Interviewer: The target is a bacterial DUF7718 domain-containing protein: MEVKAEQFVFLFSDNVRVRHSHKRIKNHIIEFVIQLEILIKDKWCPVVRYDTIHGFAHKDIIHPSGKVDKIPLPIQNFNEALIFAEEELRAEWEFFKMRYLEEVRQSEGI

The starting nanobody, numbered sequentially like the target, is: QVQLQESGGGLVQPGGSLRLSCAASGFTFSDVTMYWVRQAPEKGLEWVSTISQYGGTKYYKDSVKGRFTVSRDNAKNTLYLQMNSLKPEDAAQYYCATTLSIDGEANIYRGQGTQVTVSS

The two are predicted to dock like this:
């Protein structure tokens, strides 16, 4: 059985992008990583990640402090989890960006 | 304590409609994303729909798009699923679900479910 891998980047704006990686057998996704990143001071910073690294789909909320909140998704099928993750990122990326930037502002005001 | 209680299931003919409800308590309903999932006999748990806390954005599995509508009433702590044009493949036990962080541990919570049966 042949494992196929795809990796690519697409932009929502000049300073917001998604890094996409998945592996599949035929049309069945066996793993993925999708990560929203924002450009701050010439560095692409991870903000939200959806991945399957522990054998189930979960969403990571990534904070400027380095803290990560790991949230399991009630979606067992990886094809469906990947579709959901991409649709949520397309719909909500501005809210995810604003959450991260507000946390950066708060950490700078300490 | 966290409680999720589904209702509104039943027997319908193909092409019929049902409206499911999920009553929630024991957490701040307006702060969380809510999910509908289903399980048919001898099958795994299948995602159906999601409604985000971020302004109520709605997401659907491809096979139910245009037929199912998820909604929520945060004042009543209630999640809904309007199911139209029902097909035999929609027959399943339907659950509402969410993820909550309690004591630093994020876990999935769901109710007992409500049965949807589609038969001619």
């Amino acid at each position: 059985m042949e494992v196929k891998a795809e990796q690519f980047v697409f932009l929502f704006s000049d300073n917001v992008r998604v890094r996409h990686s998945h592996k599949r057998i035929k049309n069945h996704i066996i793993e993925f990583v999708i990560q929203l990143e924002i450009l701050i001071k010439d560095k692409w910073c991870p903000v939200v990640r959806y991945d399957t690294i522990h054998g189930f789909a979960h969403k990571d909320i990534i904070h400027p402090s380095g803290k990560v909140d790991k949230i399991p998704l009630p979606i067992q099928n990886f094809n469906e989890a990947l579709i959901f993750a991409e649709e949520e990122l397309r719909a909500e990326w501005e809210f995810f960006k604003m959450r991260y930037l507000e946390e950066v502002r708060q950490s700078e005001g300490i | 304590q966290v409680q999720l209680q589904e209702s509104g299931g039943g027997l319908v003919q193909p092409g019929g409609s049902l409206r499911l409800s999920c009553a929630a308590s024991g957490f701040t309903f307006s702060d969380v994303t809510m999910y509908w999932v289903r399980q048919a006999p001898e099958k795994g748990l299948e995602w159906v729909s999601t409604i985000s806390q971020y302004g109520g954005t709605k997401y659907y599995k491809d096979s139910v798009k245009g037929r199912f509508t998820v909604s929520r009433d945060n004042a009543k702590n209630t999640l809904y699923l309007q199911m139209n044009s029902l097909k035999p493949e929609d027959a399943a036990q339907y659950y509402c679900a969410t993820t909550l962080s309690i004591d630093g541990e994020a876990n999935i919570y769901r109710g007992q479910g409500t049965q949807v049966t589609v038969s001619s």

All structures and binding outcomes here are predicted by computation, not measured.

How does T57R with T99S fare?

Designer: It scores below the start, which stays the parent sequence. The binder's Thr57, in CDR2, hydrogen-bonds to target Glu92, while its Thr99, in CDR3, rests against target Ile71 and Pro72 and bonds to the Pro72 backbone. The mutant has no reliable pose, but serine's missing methyl group may loosen the packing, and arginine may be too long to replace threonine.

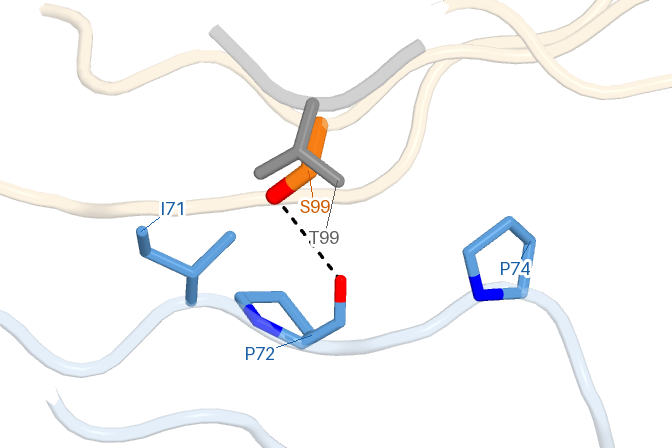
T99S beside target Ile71, Pro72 and Pro74, with the old side chain gray, the new one orange and target residues blue. Here and below, any dashes link polar atoms that lie close in one sampled model; a bond that most other predictions lack is treated as absent in the text.

Interviewer: What about Y35R with I108W?

Designer: That mutant scores far below the parent sequence. The binder's Tyr35, in CDR1, and Ile108, in CDR3, both lie against Pro74 in a target loop, and Ile108 also meets target Pro72. The new arrangement is uncertain, though a charge and a bulky ring could each disturb this nonpolar contact.

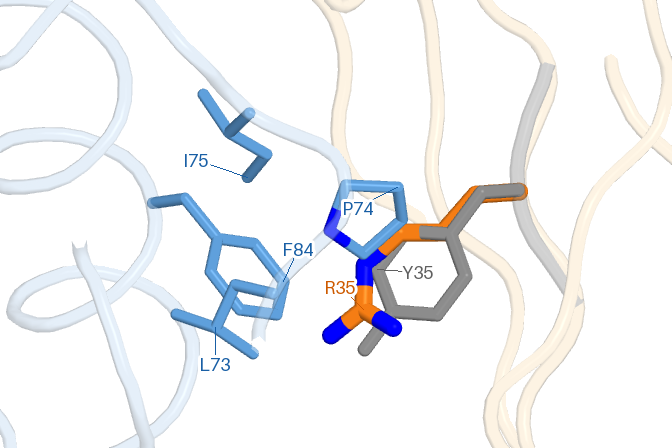
Y35R laid onto the earlier design's pose, near target Leu73, Pro74, Ile75 and Phe84.

Interviewer: And K58T with S101I?

Designer: This scores above the parent sequence and replaces it. Binder position 58, in CDR2, has no lasting target contact with either residue. In CDR3, Ile101 leans on target Asp69, where serine held no steady contact, while the binder's Thr57 loses its bond to target Glu92. The added packing may help, but neither substitution is tested alone.

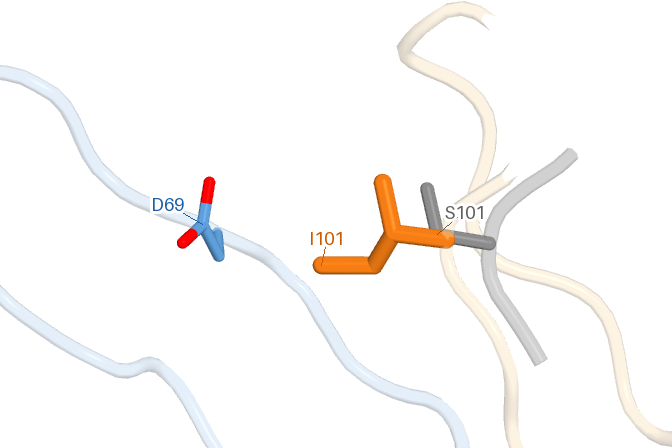
S101I beside target Asp69.

Interviewer: What do Y54L and I108W do?

Designer: Together they score far below the parent sequence. The binder's Tyr54, in CDR2, sits against Phe95 and Phe96 on a target helix. Leucine may lose that aromatic packing, and tryptophan may crowd the target prolines, but the complex is too uncertain to tell.

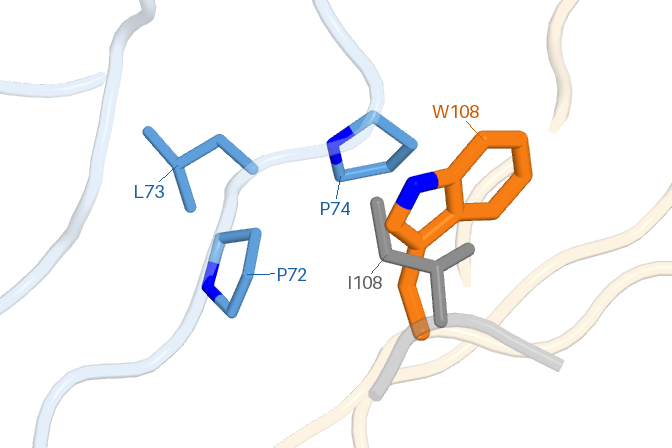
I108W near target Pro72, Leu73 and Pro74.

Interviewer: How about Y35F with S52A?

Designer: The score falls far below that of the parent sequence. Each substitution removes a hydroxyl, and no dependable pose emerges. The binder's Ser52, in CDR2, uses its hydroxyl to bond to target Glu92, so that loss is a plausible cause. Its Tyr35 shows only packing against target Pro74, but that hydroxyl could matter too.

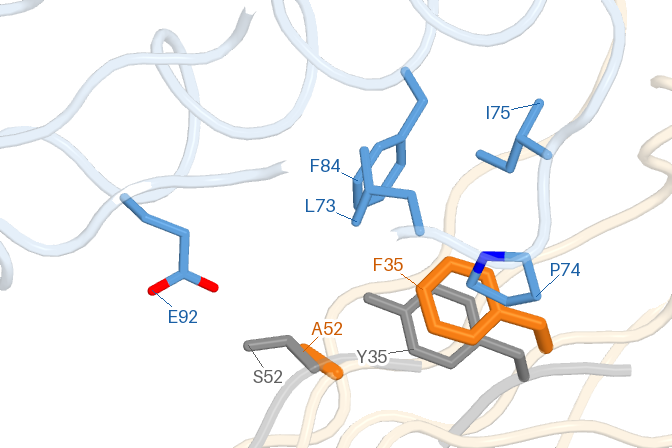
Y35F and S52A with target Pro74, Phe84 and Glu92.

Interviewer: What happens with T50I and Y59I?

Designer: This CDR2 pair also scores far below the parent sequence. The binder's Thr50 touches target Phe84, and its Tyr59 lies along target Phe84, Glu87, Glu88 and Ala91 while hydrogen-bonding to Glu92. The mutant cannot be placed reliably, but isoleucine offers neither tyrosine's broad face nor its hydroxyl.

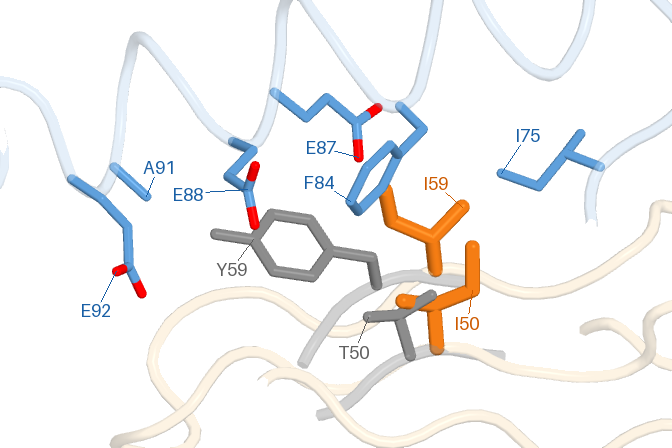
Y59I and T50I near target Phe84, Glu87, Glu88 and Glu92.

Interviewer: And S52H with Y59H?

Designer: It lands far below the parent sequence. Both original residues hydrogen-bond to target Glu92. Histidine can form such bonds too, but it is bulkier than serine and shorter than tyrosine, so the geometry may be unsuitable. Without a trustworthy pose, that remains a guess.

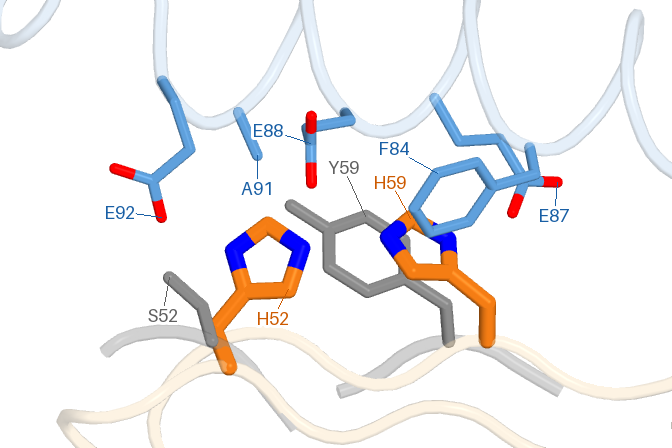
Y59H and S52H near target Phe84, Glu88 and Glu92.

Interviewer: What does T33S do?

Designer: It scores far above the parent sequence and is carried forward. The binder's Thr33, in CDR1, has no steady target contact, and Ser33 only grazes target Glu88. The framework shifts too: Glu46 moves away from the like charge of target Glu80, Leu45 loses a backbone bond to target Gln76, and Trp47 leaves target Phe84. Removing a methyl group may let the binder settle better, but the contacts don't explain so large a gain.

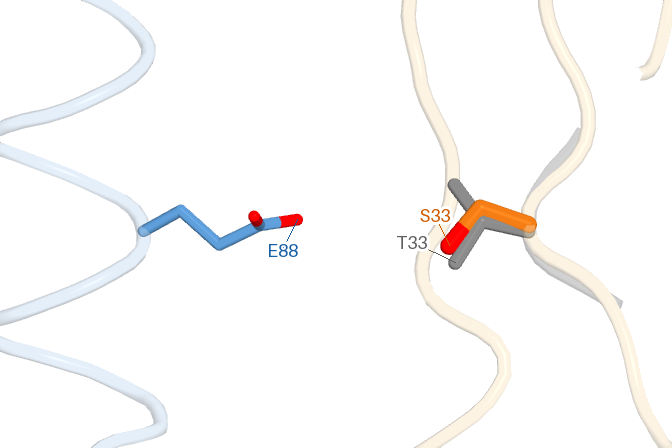
T33S beside target Glu88.

Interviewer: How does S33K with Y59H compare?

Designer: It scores far below the parent sequence. The binder's Lys33 forms salt bridges with target Glu88 and Glu92, while its His59 bonds to target Glu87 instead of Glu92 and stops touching Glu88. Binder Ser52 also loses target Glu92, and binder Tyr54 leaves both target phenylalanines. The new charge pairs apparently cannot make up for these losses.

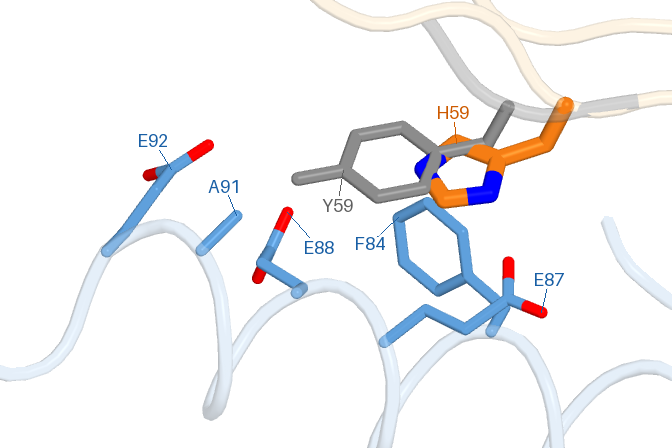
Y59H near target Phe84, Glu87, Glu88 and Glu92.

Interviewer: What about T50N with I108A?

Designer: That pair comes in far below the parent sequence. No convincing pose results. Asparagine is more polar than threonine and may suit target Phe84 poorly, while alanine is probably too short to span target Pro72 and Pro74.

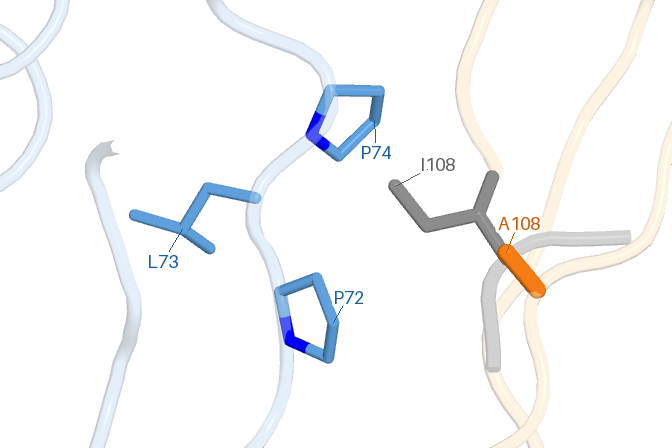
I108A near target Pro72, Leu73 and Pro74.

Interviewer: And S52R with T57N?

Designer: The mutant scores far below the parent sequence. Binder Asn57 bonds to target Glu92, which threonine only brushes. Binder Arg52 trades serine's Glu92 bond for a salt bridge to target Glu88, but it also approaches the positive target Lys59. Repulsion and bulk may both hurt, as the binder's Tyr54 and Ile101 lose their packing and its Glu46 nears target Glu80 again.

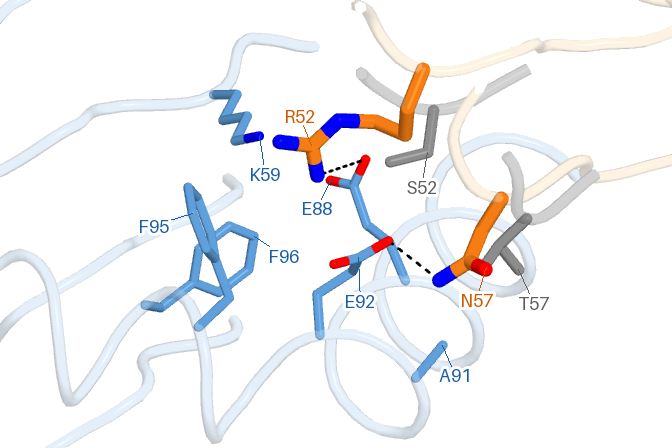
S52R and T57N with target Lys59, Glu88 and Glu92.

Interviewer: What comes of G55R with I101V?

Designer: It scores above the parent sequence, and both substitutions are kept. Where glycine has no steady contact, Arg55 in CDR2 forms a salt bridge with target Glu92, bonds to the backbone of target Ala91 and lies against target Phe95. Binder Val101 gives up the contact with target Asp69. Binder Tyr54 gains a bond to target Lys59, and binder Thr57 takes over from Tyr59 in bonding to Glu92. Arginine's reach and charge plausibly suit this helix, though its effect isn't isolated.

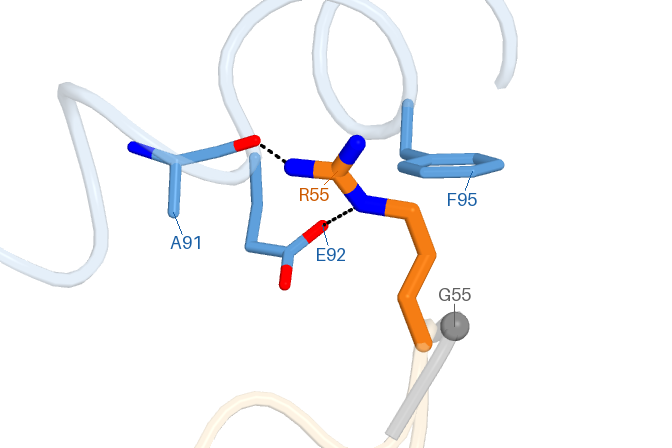
G55R beside target Ala91, Glu92 and Phe95.

Interviewer: How does Y54R fare?

Designer: It drops far below the parent sequence. Binder Tyr54 bonds to target Lys59 and rests on target Glu92 and Phe96. Arginine instead pairs with Glu92 and touches target Phe95. The ring and hydroxyl seem more valuable than another salt bridge to a glutamate that the binder's Arg55 already engages.

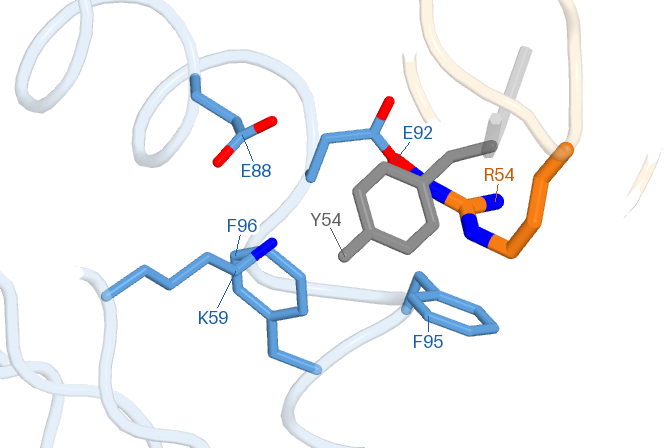
Y54R among target Lys59, Glu92, Phe95 and Phe96.

Interviewer: And Y54F with T57H?

Designer: This one scores below the parent sequence. Binder Phe54 still touches target Glu92 but loses target Lys59 and Phe96. Binder His57 rests on target Ala91 and Glu92 without threonine's hydrogen bond, and neighboring Arg55 loses both its salt bridge and its backbone bond. Packing seems an incomplete substitute for this polar network.

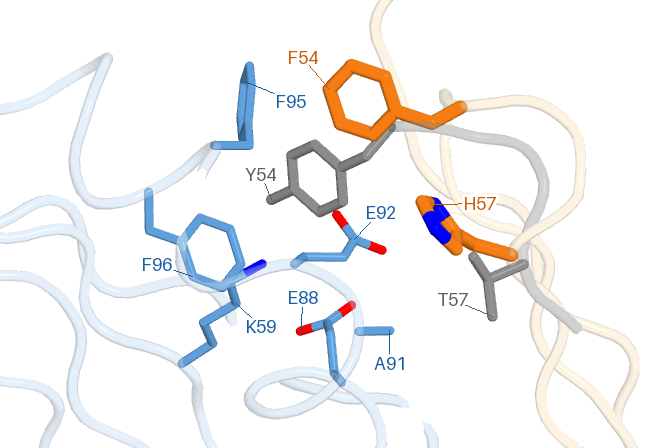
Y54F and T57H with target Lys59, Ala91, Glu92 and Phe96.

Interviewer: What about T57W with I108L?

Designer: Its score is below that of the parent sequence. Binder Trp57 lies over target Ala91 and Glu92 instead of hydrogen-bonding. The binder's Tyr59 regains its Glu92 bond, but its Tyr54 and Arg55 lose their bonds to target Lys59 and Ala91. Binder Leu108 keeps target Pro74 but misses Pro72, so either substitution could be responsible.

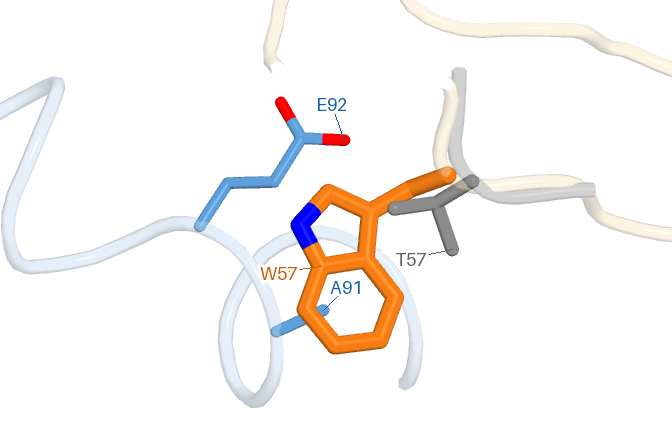
T57W beside target Ala91 and Glu92.

Interviewer: How do R55G and T99V do?

Designer: They score below the parent sequence. Glycine removes the binder's Arg55 contacts with the target helix. Binder Val99 keeps the packing against target Ile71 and Pro72 but has no hydroxyl for the Pro72 backbone. Both losses may contribute.

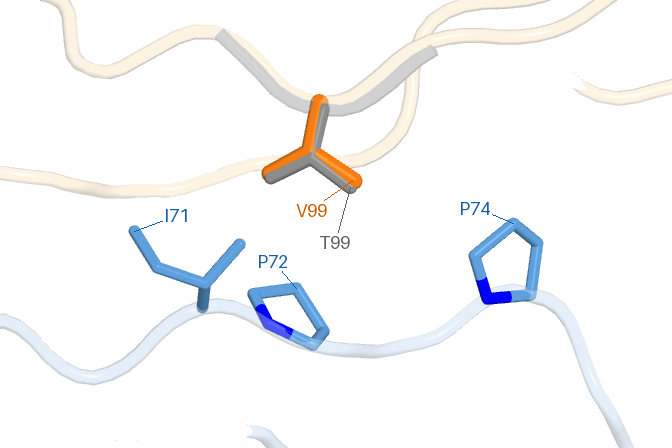
T99V near target Ile71, Pro72 and Pro74.

Interviewer: And T50V with Y59R?

Designer: The result is a score far below the parent sequence. Binder Val50 still meets target Phe84. Binder Arg59 forms a salt bridge with target Glu87 but abandons Phe84 and Glu88, and the binder's Asp62 comes near the like charge of Glu87. Losing the tyrosine ring is a likely cost, although valine may share the blame.

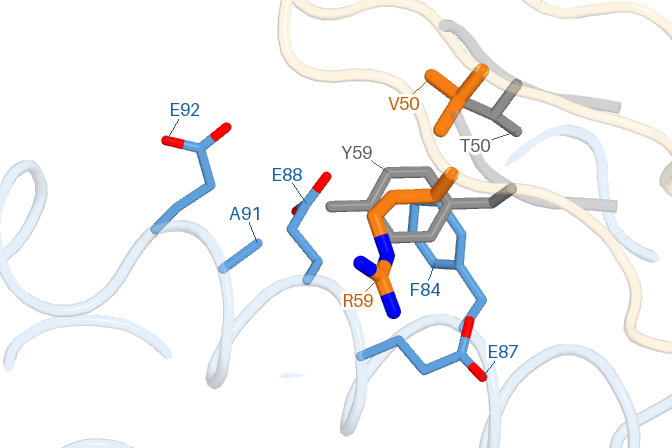
Y59R and T50V near target Phe84, Glu87 and Glu88.

Interviewer: What about Y54N with T57H?

Designer: It scores below the parent sequence. Binder Asn54 holds no steady target contact, presumably being too short. Binder His57 again packs without a hydrogen bond, and Arg55 loses its polar links to target Ala91 and Glu92. A restored bond from binder Tyr59 to Glu92 apparently doesn't compensate.

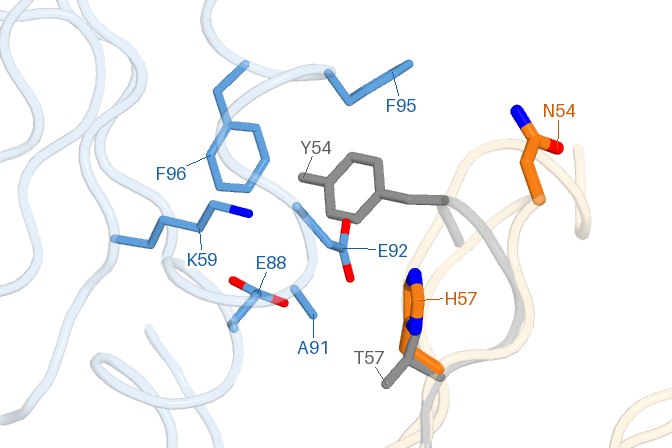
Y54N and T57H with target Lys59, Ala91, Glu92 and Phe96.

Interviewer: Which design is best overall?

Designer: The one carrying T33S, G55R, K58T and S101V scores far above the start and has a confidently predicted interface: QVQLQESGGGLVQPGGSLRLSCAASGFTFSDVSMYWVRQAPEKGLEWVSTISQYRGTTYYKDSVKGRFTVSRDNAKNTLYLQMNSLKPEDAAQYYCATTLVIDGEANIYRGQGTQVTVSS

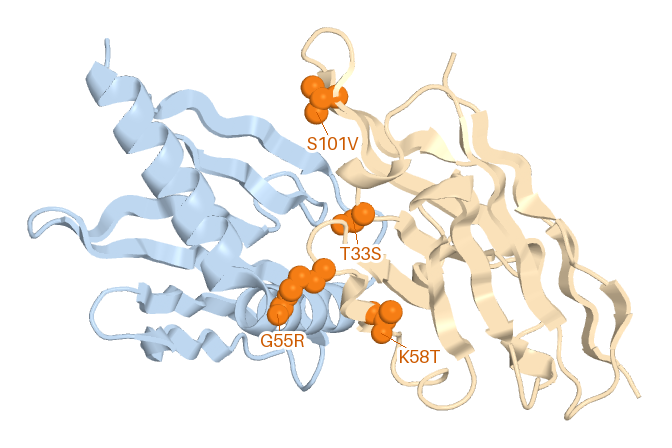
The whole final complex, with the target pale blue, the binder pale orange and side chains that differ from the start as orange spheres.

Interviewer: What does this target want from a binder?

Designer: The predictions favor snug packing on the target's Pro72 and Pro74 loop from binder Tyr35, Thr99 and Ile108, with the threonine hydroxyl reaching the backbone. In the framework, Trp47 covers target Ile75, and Lys61 pairs with target Glu80. Around target Phe84, they favor a compact Thr50 and an aromatic Tyr59.

Near target Glu92, they favor small serines at binder positions 33 and 52, tyrosine at 54, a long positive side chain at 55 and a small hydrogen-bonding one at 57. Many of these preferences rest on paired substitutions, so they are tentative.

The predictions argue against resizing binder position 108, replacing the interface tyrosines or adding positive charge just because the surface is acidic. Mutants with new salt bridges from binder positions 33, 52, 54 or 59 all lose existing contacts and score far below their parent sequences. The favored arginine sits at 55, where there is no side chain to give up.